Tuning a minibinder against a DUF5655 protein

The target is a DUF5655 domain-containing protein from Eubacteriales, and the sequence used here may be a single domain of it. The site lies near its N-terminus, across two helical stretches and the loop between them.

Target sequence: MDSDILFLWEGWPSALALYVQLEGRLLERYPGMQIRTTKTQVSFSNRYIFALASPPKRKKEDHLVVSFGLGYEKRSPRIFCAAEAARNRWTHHVAVRTPEELDAELFGWLDEAYAFSAAK

The starting design is a helical minibinder of 73 residues: SIREAFEELVEAFKSGRRPSLREIAERLLADPENAEFAAYAVVDLLRAAREARSDEERDRRFREVLEKYLAEL

Here is the predicted structure of the unmutated complex.
Amino acid sequence: MDSDILFLWEGWPSALALYVQLEGRLLERYPGMQIRTTKTQVSFSNRYIFALASPPKRKKEDHLVVSFGLGYEKRSPRIFCAAEAARNRWTHHVAVRTPEELDAELFGWLDEAYAFSAAK
Amino acid sequence: SIREAFEELVEAFKSGRRPSLREIAERLLADPENAEFAAYAVVDLLRAAREARSDEERDRRFREVLEKYLAEL
């Protein structure tokens, strides 16, 4: 990926390591997916953006934030924040602190978000 | 191995080649088992790239960072 993605993670080395693993897994899982980078986050899209990856809000923390959109509020202890960004569009946020948390449950949620985004 | 990746990159700079920050990061972060160690090195390289005022200074600082982390292995 280009240097702009790398600079997003400046100051968060553990988040960077997790991001690289996430990106590789997503590219393998969704071959038609597009990746875009802003100054604050990376977005993953098919028809629309279905997921985001970002550093934590607080500089003292060093974990990866994975976000995904569904048409309903999914509830789980792993989802630390969920907000209705628009009618029937819920953004969910998950903190990932270890490679083991990039697991079948998380990717199952990302599959749902991918399908929701493709069907809109 | 991660040691071999660092050794090859240091040798690249010694031989006058100039791998880019992207190439270095892709090489170092390729192995998930060593990804966190590699990520600390990459963050130091990002800082070096931001602070360097010339290509020569950047390459020198990149080599220094790579040697620092290689010595930890």
């Amino acid at each position: 990926m280009d240097s702009d993605i790398l600079f997003l993670w400046e100051g968060w080395p553990s988040a960077l390591a997790l991001y690289v693993q996430l990106e590789g897994r997503l590219l393998e899982r969704y071959p038609g997916m597009q990746i875009r980078t802003t100054k604050t986050q990376v977005s993953f899209s098919n028809r629309y953006i279905f997921a985001l990856a970002s550093p934590p809000k607080r500089k003292k923390e060093d974990h990866l934030v994975v976000s995904f959109g569904l048409g309903y509020e999914k509830r789980s202890p792993r989802i630390f924040c969920a907000a209705e960004a628009a009618r029937n569009r819920w953004t969910h946020h998950v903190a990932v602190r270890t490679p083991e948390e990039l697991d079948a449950e998380l990717f199952g949620w990302l599959d749902e978000a991918y399908a929701f985004s493709a069907a809109k | 191995s991660i040691r071999e990746a660092f050794e090859e990159l240091v040798e690249a700079f010694k031989s006058g080649r100039r791998p880019s920050l992207r190439e270095i990061a892709e090489r170092l972060l390729a192995d998930p088992e060593n990804a966190e160690f590699a990520a600390y090195a990459v963050v130091d390289l990002l800082r070096a790239a931001r602070e360097a005022r010339s290509d020569e200074e950047r390459d020198r600082r990149f080599r220094e960072v790579l040697e620092k982390y290689l010595a930890e292995l």

Its second helix meets the target's M1, L6, F7 and V20, while its third runs past L6, F7, E10, P13, S14, L16 and A17. Each mutant is made from, and compared with, the best design so far, which we call the baseline. All structures and effects on binding are computed estimates, untested by experiment.

With A39Y, the binder is predicted to grip the target far worse. Its alanine nestles against the target's P13, L16 and A17, whereas the tyrosine version has no reliable pose. The ring probably cannot fit where the helices sit so close.

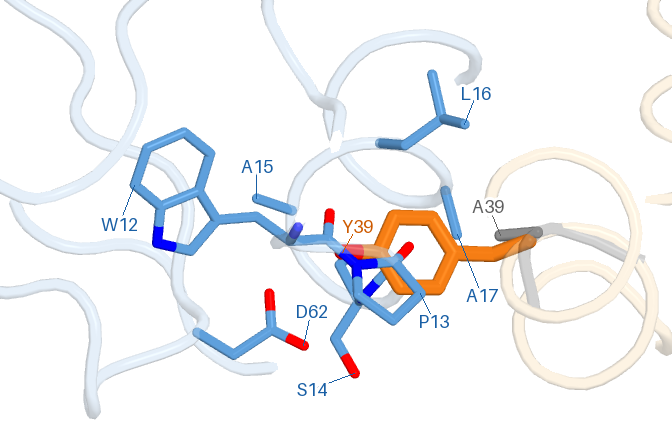
A39Y overlaid on the baseline pose near target P13, L16 and A17, with the old side chain gray, the new one orange and target residues blue. Here and below, any dashes link polar atoms that lie close in one sampled model; the description keeps to bonds found in a majority of the models.

Modeled engagement by the E36K and L46K mutant drops sharply, and its placement becomes uncertain. The binder's E36 normally hydrogen bonds to target S14, and its L46 rests on target L6, F7 and E10. A charge on that largely greasy patch could be costly, but either swap might be responsible.

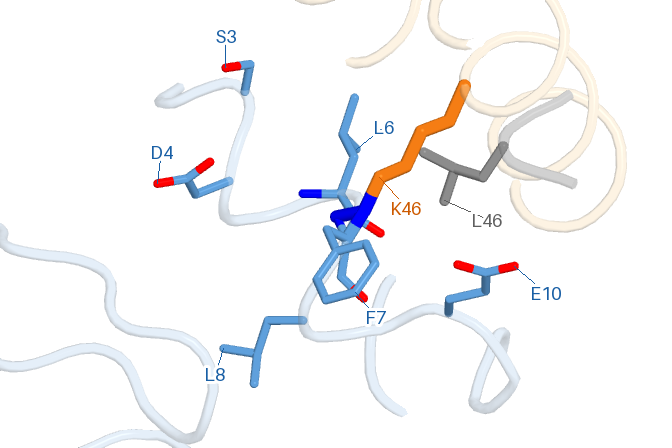
L46K beside target L6, F7 and E10.

For L21P with E36Y, predicted affinity is lower than the baseline's. The binder's L21 leans on target F7, but proline only grazes L6. Tyrosine trades the hydrogen bond to target S14 for packing against S14, A17, L18 and P99. Proline's tendency to disrupt helices may outweigh that added surface.

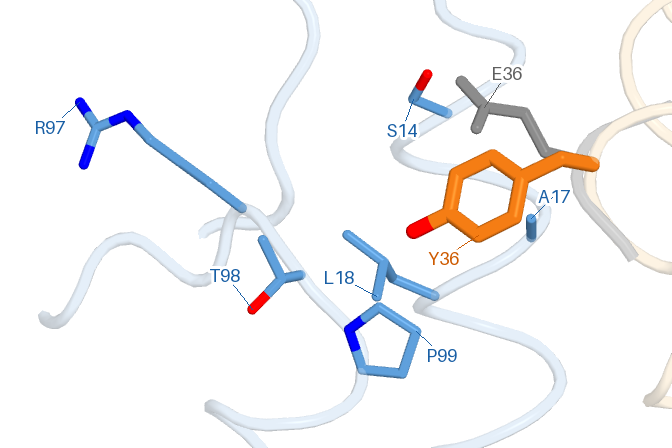
E36Y among target S14, A17, L18 and P99.

Given E36N and A39W, the model expects greatly diminished binding. No convincing pose remains to replace the glutamate's bond to target S14 or the alanine's fit against P13, L16 and A17. Tryptophan, even bulkier than tyrosine, is the natural suspect.

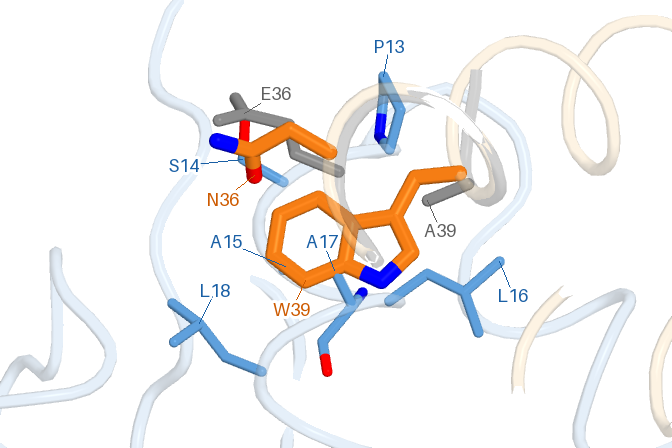
A39W and E36N overlaid on the baseline pose near target P13, S14, L16 and A17.

When it comes to E36H with A39W, predicted binding gets much worse. The same contacts are at stake, and again the binder finds no dependable position. Changing the partner swap offers no rescue, consistent with crowding at binder position 39.

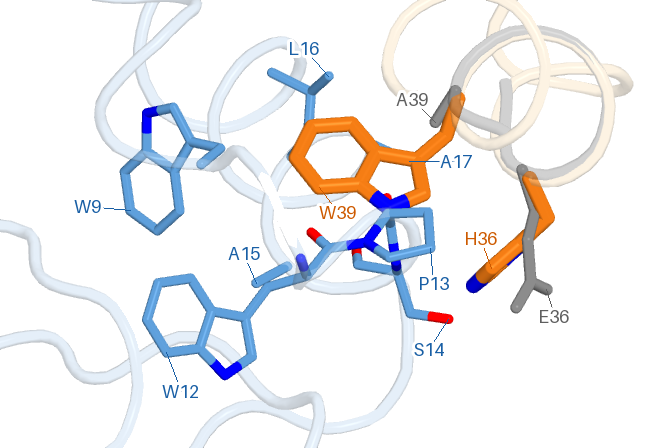
A39W and E36H overlaid on the baseline pose near target P13, S14, L16 and A17.

The binder bearing R22M and L29W falls far below the baseline in the model, with no trustworthy pose. Its R22 ordinarily lies against target M1 and hydrogen bonds to that residue's backbone, while its L29 touches target V20. Methionine cannot make that bond and tryptophan may be too large, though their effects are not separable here.

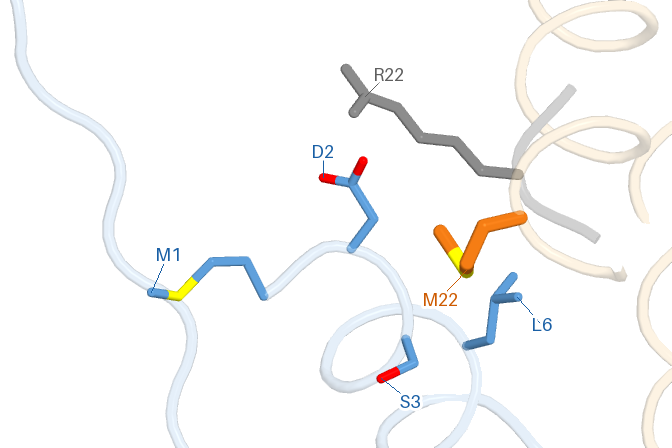
R22M near target M1, D2, S3 and L6.

With L29A and L46M, the predicted grip is far weaker and the pose unresolved. Alanine shortens the side chain that reaches target V20, and methionine puts a flexible chain on target L6, F7 and E10. Both swaps are hydrophobic, so greasiness alone seems insufficient.

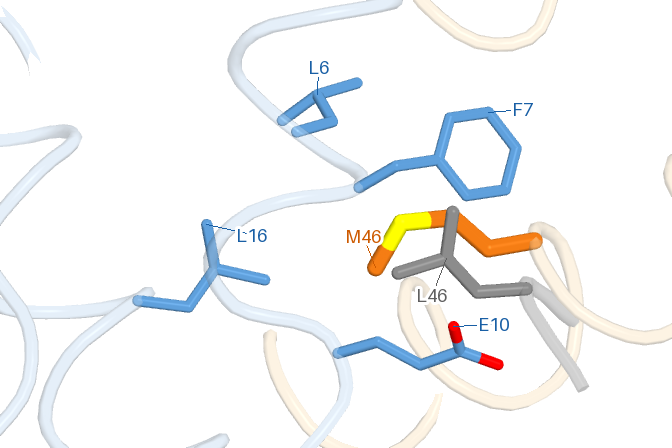
L46M beside target L6, F7, E10 and L16.

Computed engagement by the R22K and L46R mutant wanes steeply, leaving no clear placement. Lysine shortens the reach toward the target's M1 backbone, and arginine brings charge to its L6 and F7. This echoes the lysine at binder position 46, although once more a second swap shares the blame.

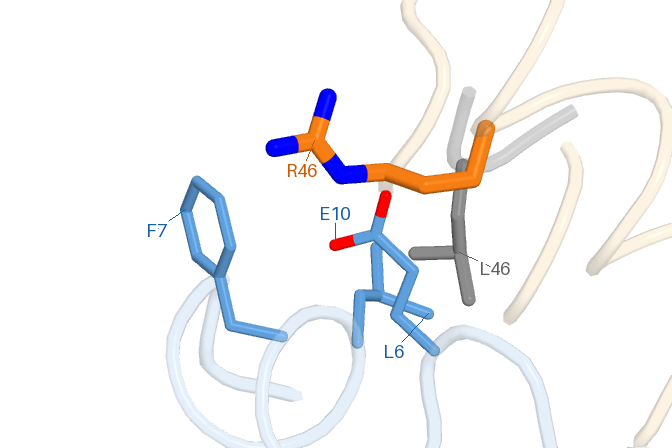
L46R beside target L6, F7 and E10.

For R22L, predicted affinity is higher. Leucine gives up arginine's contacts with target M1 and settles against D2. The binder's R50 adds packing to its salt bridge with target E10, but its E26 loses a hydrogen bond to the M1 backbone and its L29 leaves target V20. The contacts do not readily explain the gain, though they suggest the bonds to M1 are dispensable. R22L enters the baseline.

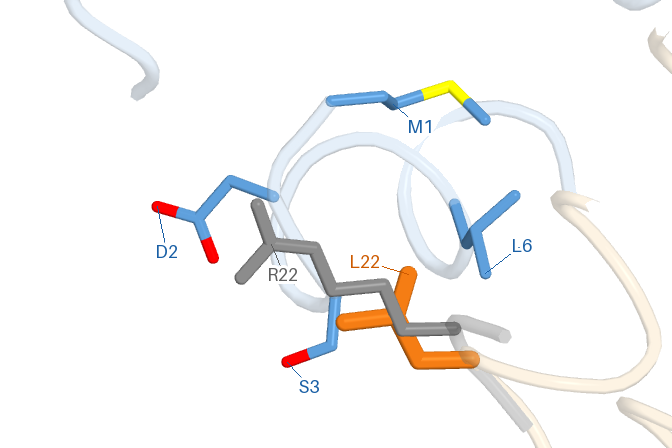
R22L near target M1, D2, S3 and L6.

Given A35V and V65A, the model expects improved binding. The binder's A35 touches target A17, and valine extends that contact to V20 and Q21. Binder position 65, on the fourth helix, has no lasting target contact either way. Meanwhile the binder's L29 returns to target V20, and its Y40 takes over from E36 in hydrogen bonding to target S14. Valine filling spare room is a plausible cause, but the swaps are only tested together. Both are carried forward.

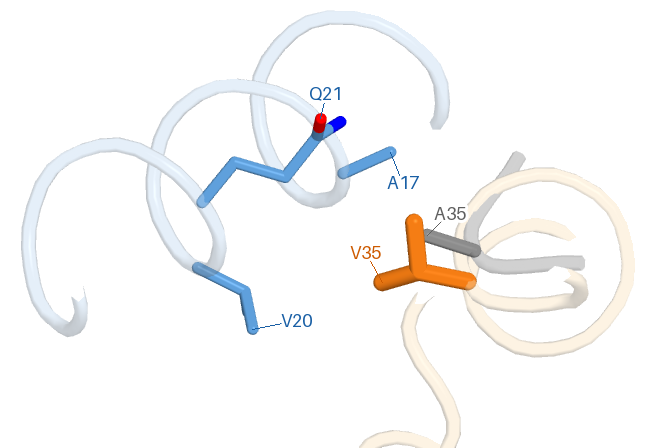
A35V against target A17, V20 and Q21.

As for A25G with E36F, predicted binding gets much worse, and the pose is no longer credible. Glycine removes the methyl group resting on target L6 and may loosen the binder's second helix. Phenylalanine adds bulk where glutamate now just brushes target S14 and A17. Either could contribute.

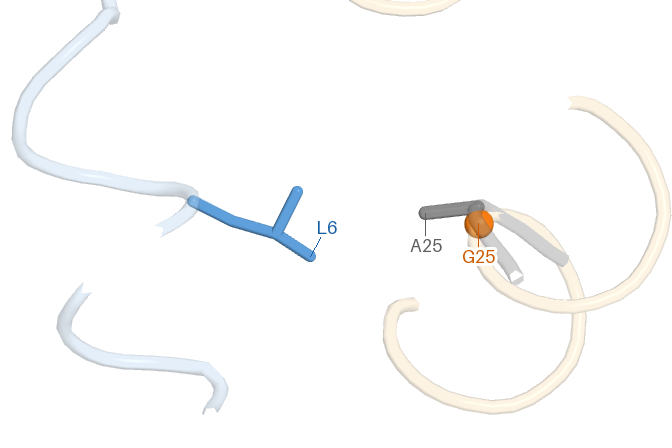
A25G overlaid on the baseline pose beside target L6.

The binder bearing D44E and L46I performs like the baseline in the model. Its position 44 makes no persistent target contact before or after, and isoleucine keeps leucine's hold on target L6, F7 and E10. The binder's L21 picks up target L6 and its A49 picks up F7, without evident benefit. Another branched hydrophobe of the same size appears acceptable, and the baseline stays.

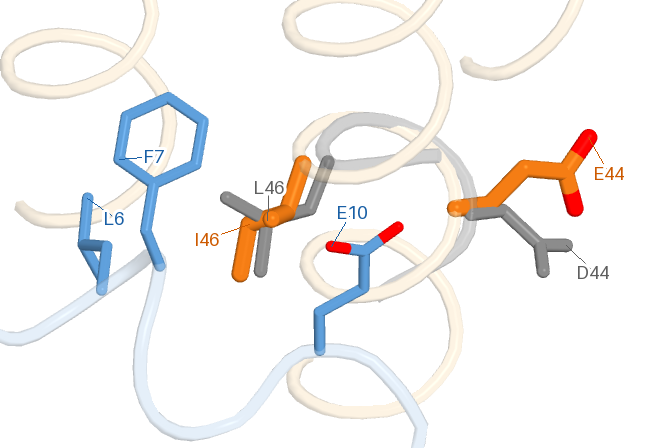
The L46I and D44E mutant, with target L6, F7 and E10.

With L22K and L46I, the predicted grip is about the same. The binder's L22 by now only skims the target's N-terminal residues, as does lysine. Isoleucine keeps the same partners and the extra packing by binder L21 and A49 recurs, while the bond from binder Y40 to target S14 disappears. Position 22 seems not to need a hydrophobe. Neither swap is kept.

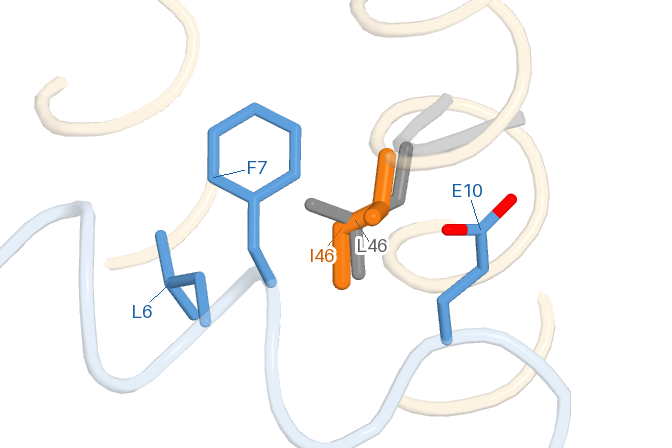
L46I against target L6, F7 and E10.

Modeled engagement by the Y40L mutant is essentially unchanged. Leucine retains tyrosine's packing on target P13 but cannot hydrogen bond to S14, suggesting that covering the proline matters more. Tyrosine stays in the baseline.

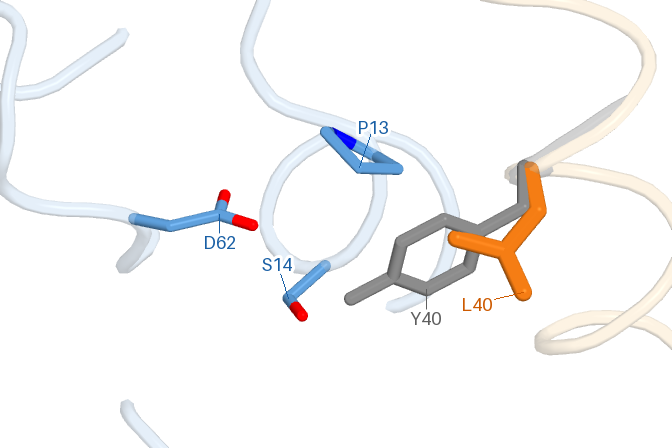
Y40L near target P13, S14 and D62.

For Y40D, predicted affinity is lower. Aspartate loses the bond to target S14 and scarcely reaches P13. Since leucine manages without that bond, the likely problem is a short, charged side chain leaving the proline's nonpolar ring uncovered.

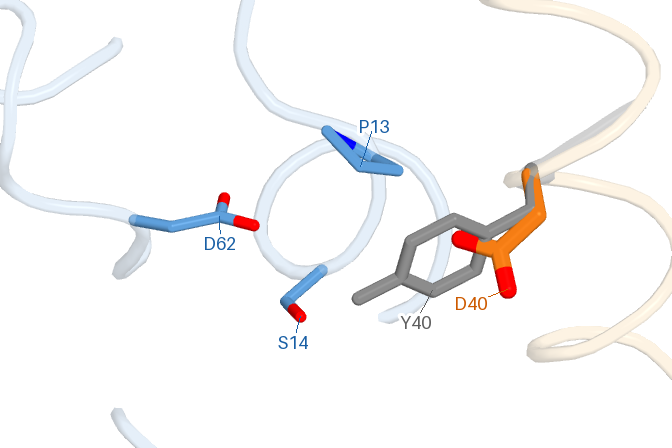
Y40D near target P13, S14 and D62.

Given E36F and Y40R, the model expects greatly diminished binding, in a different pose. The binder's position 36 moves from the fringe of target S14 and A17 onto E10, while its position 40 abandons target P13 and S14 for a glancing contact with L6. Losing the hydrophobic cover on P13 may contribute, but so may the phenylalanine.

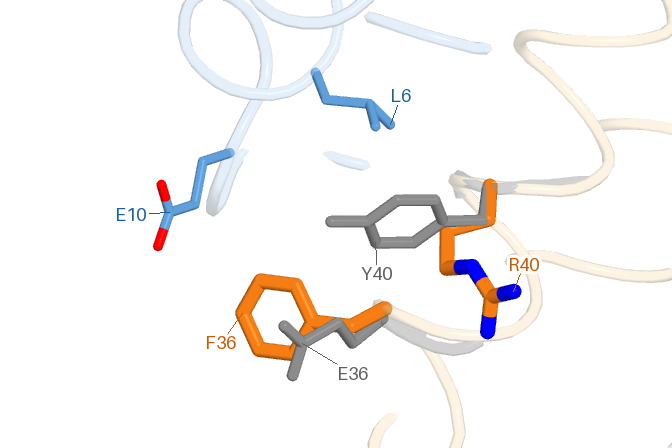
Y40R and E36F near target L6 and E10, with the old binder overlaid on the new pose.

When it comes to V43I, predicted binding gets much worse. Valine sits on target P13, and isoleucine touches L16 as well. Yet the binder's Y40 loses its bond to target S14, and its L46 loses contact with target E10. One extra carbon probably wedges a snug interface apart.

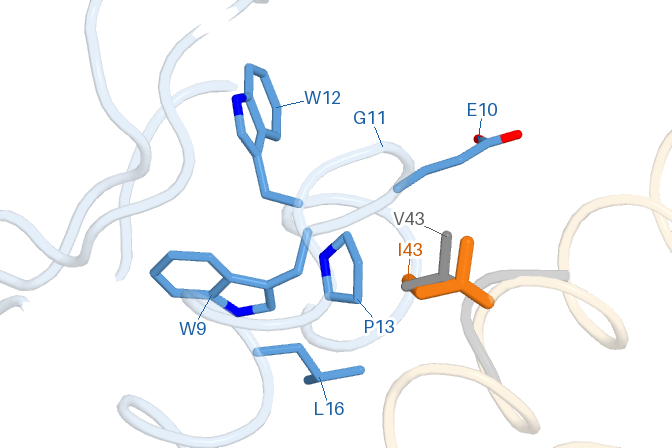
V43I near target E10, P13 and L16.

The binder bearing L46A underperforms the baseline in the model. The pose shifts, with alanine touching target S3, L6 and F7 but no longer E10. The binder's L21 slides from target F7 to S3 and L6, and its L22 meets M1, while its A25 and V35 lose target L6 and A17 respectively. Leucine's bulk appears to keep the helices in register.

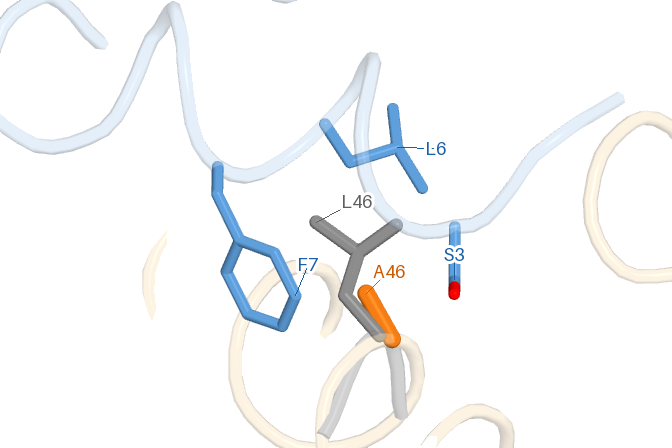
L46A near target S3, L6 and F7, with the old binder overlaid on the new pose.

The best design carries R22L, A35V and V65A. It is predicted to bind far better than the start, with a confidently modeled interface.

Final sequence: SIREAFEELVEAFKSGRRPSLLEIAERLLADPENVEFAAYAVVDLLRAAREARSDEERDRRFREALEKYLAEL

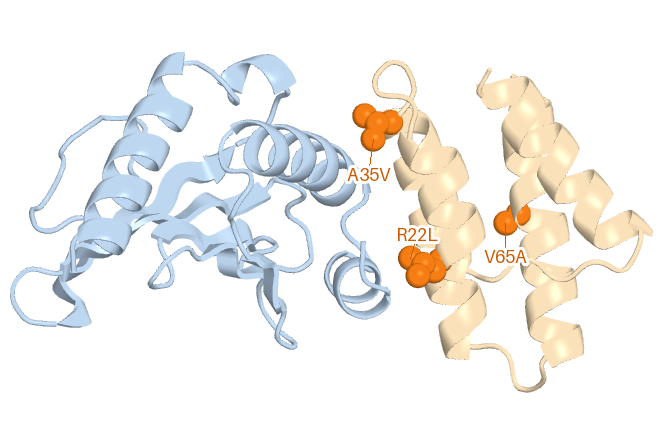
The final complex, with the target pale blue, the binder pale orange and side chains that differ from the start as orange spheres.

The predictions favor a closely fitted, mostly hydrophobic face. On the binder's third helix, that means alanine at 39 against target L16 and A17, valine at 43 and tyrosine or leucine at 40 over target P13, and leucine or isoleucine at 46 on target L6 and F7. Valine at binder position 35 appears to suit target A17, V20 and Q21. The binder's V42 on target L16 and its R50 salt bridge to target E10 persist, though neither is varied. On the second helix, L21, A25 and L29 cover target F7, L6 and V20, while hydrogen bonds to target M1 look optional.

The modeled results argue against aromatic bulk at binder position 39, enlarging 43, shrinking 46 to alanine and placing aspartate at 40. Charge at 46, and proline or glycine in the second helix, also look unfavorable, though that evidence comes only from paired swaps.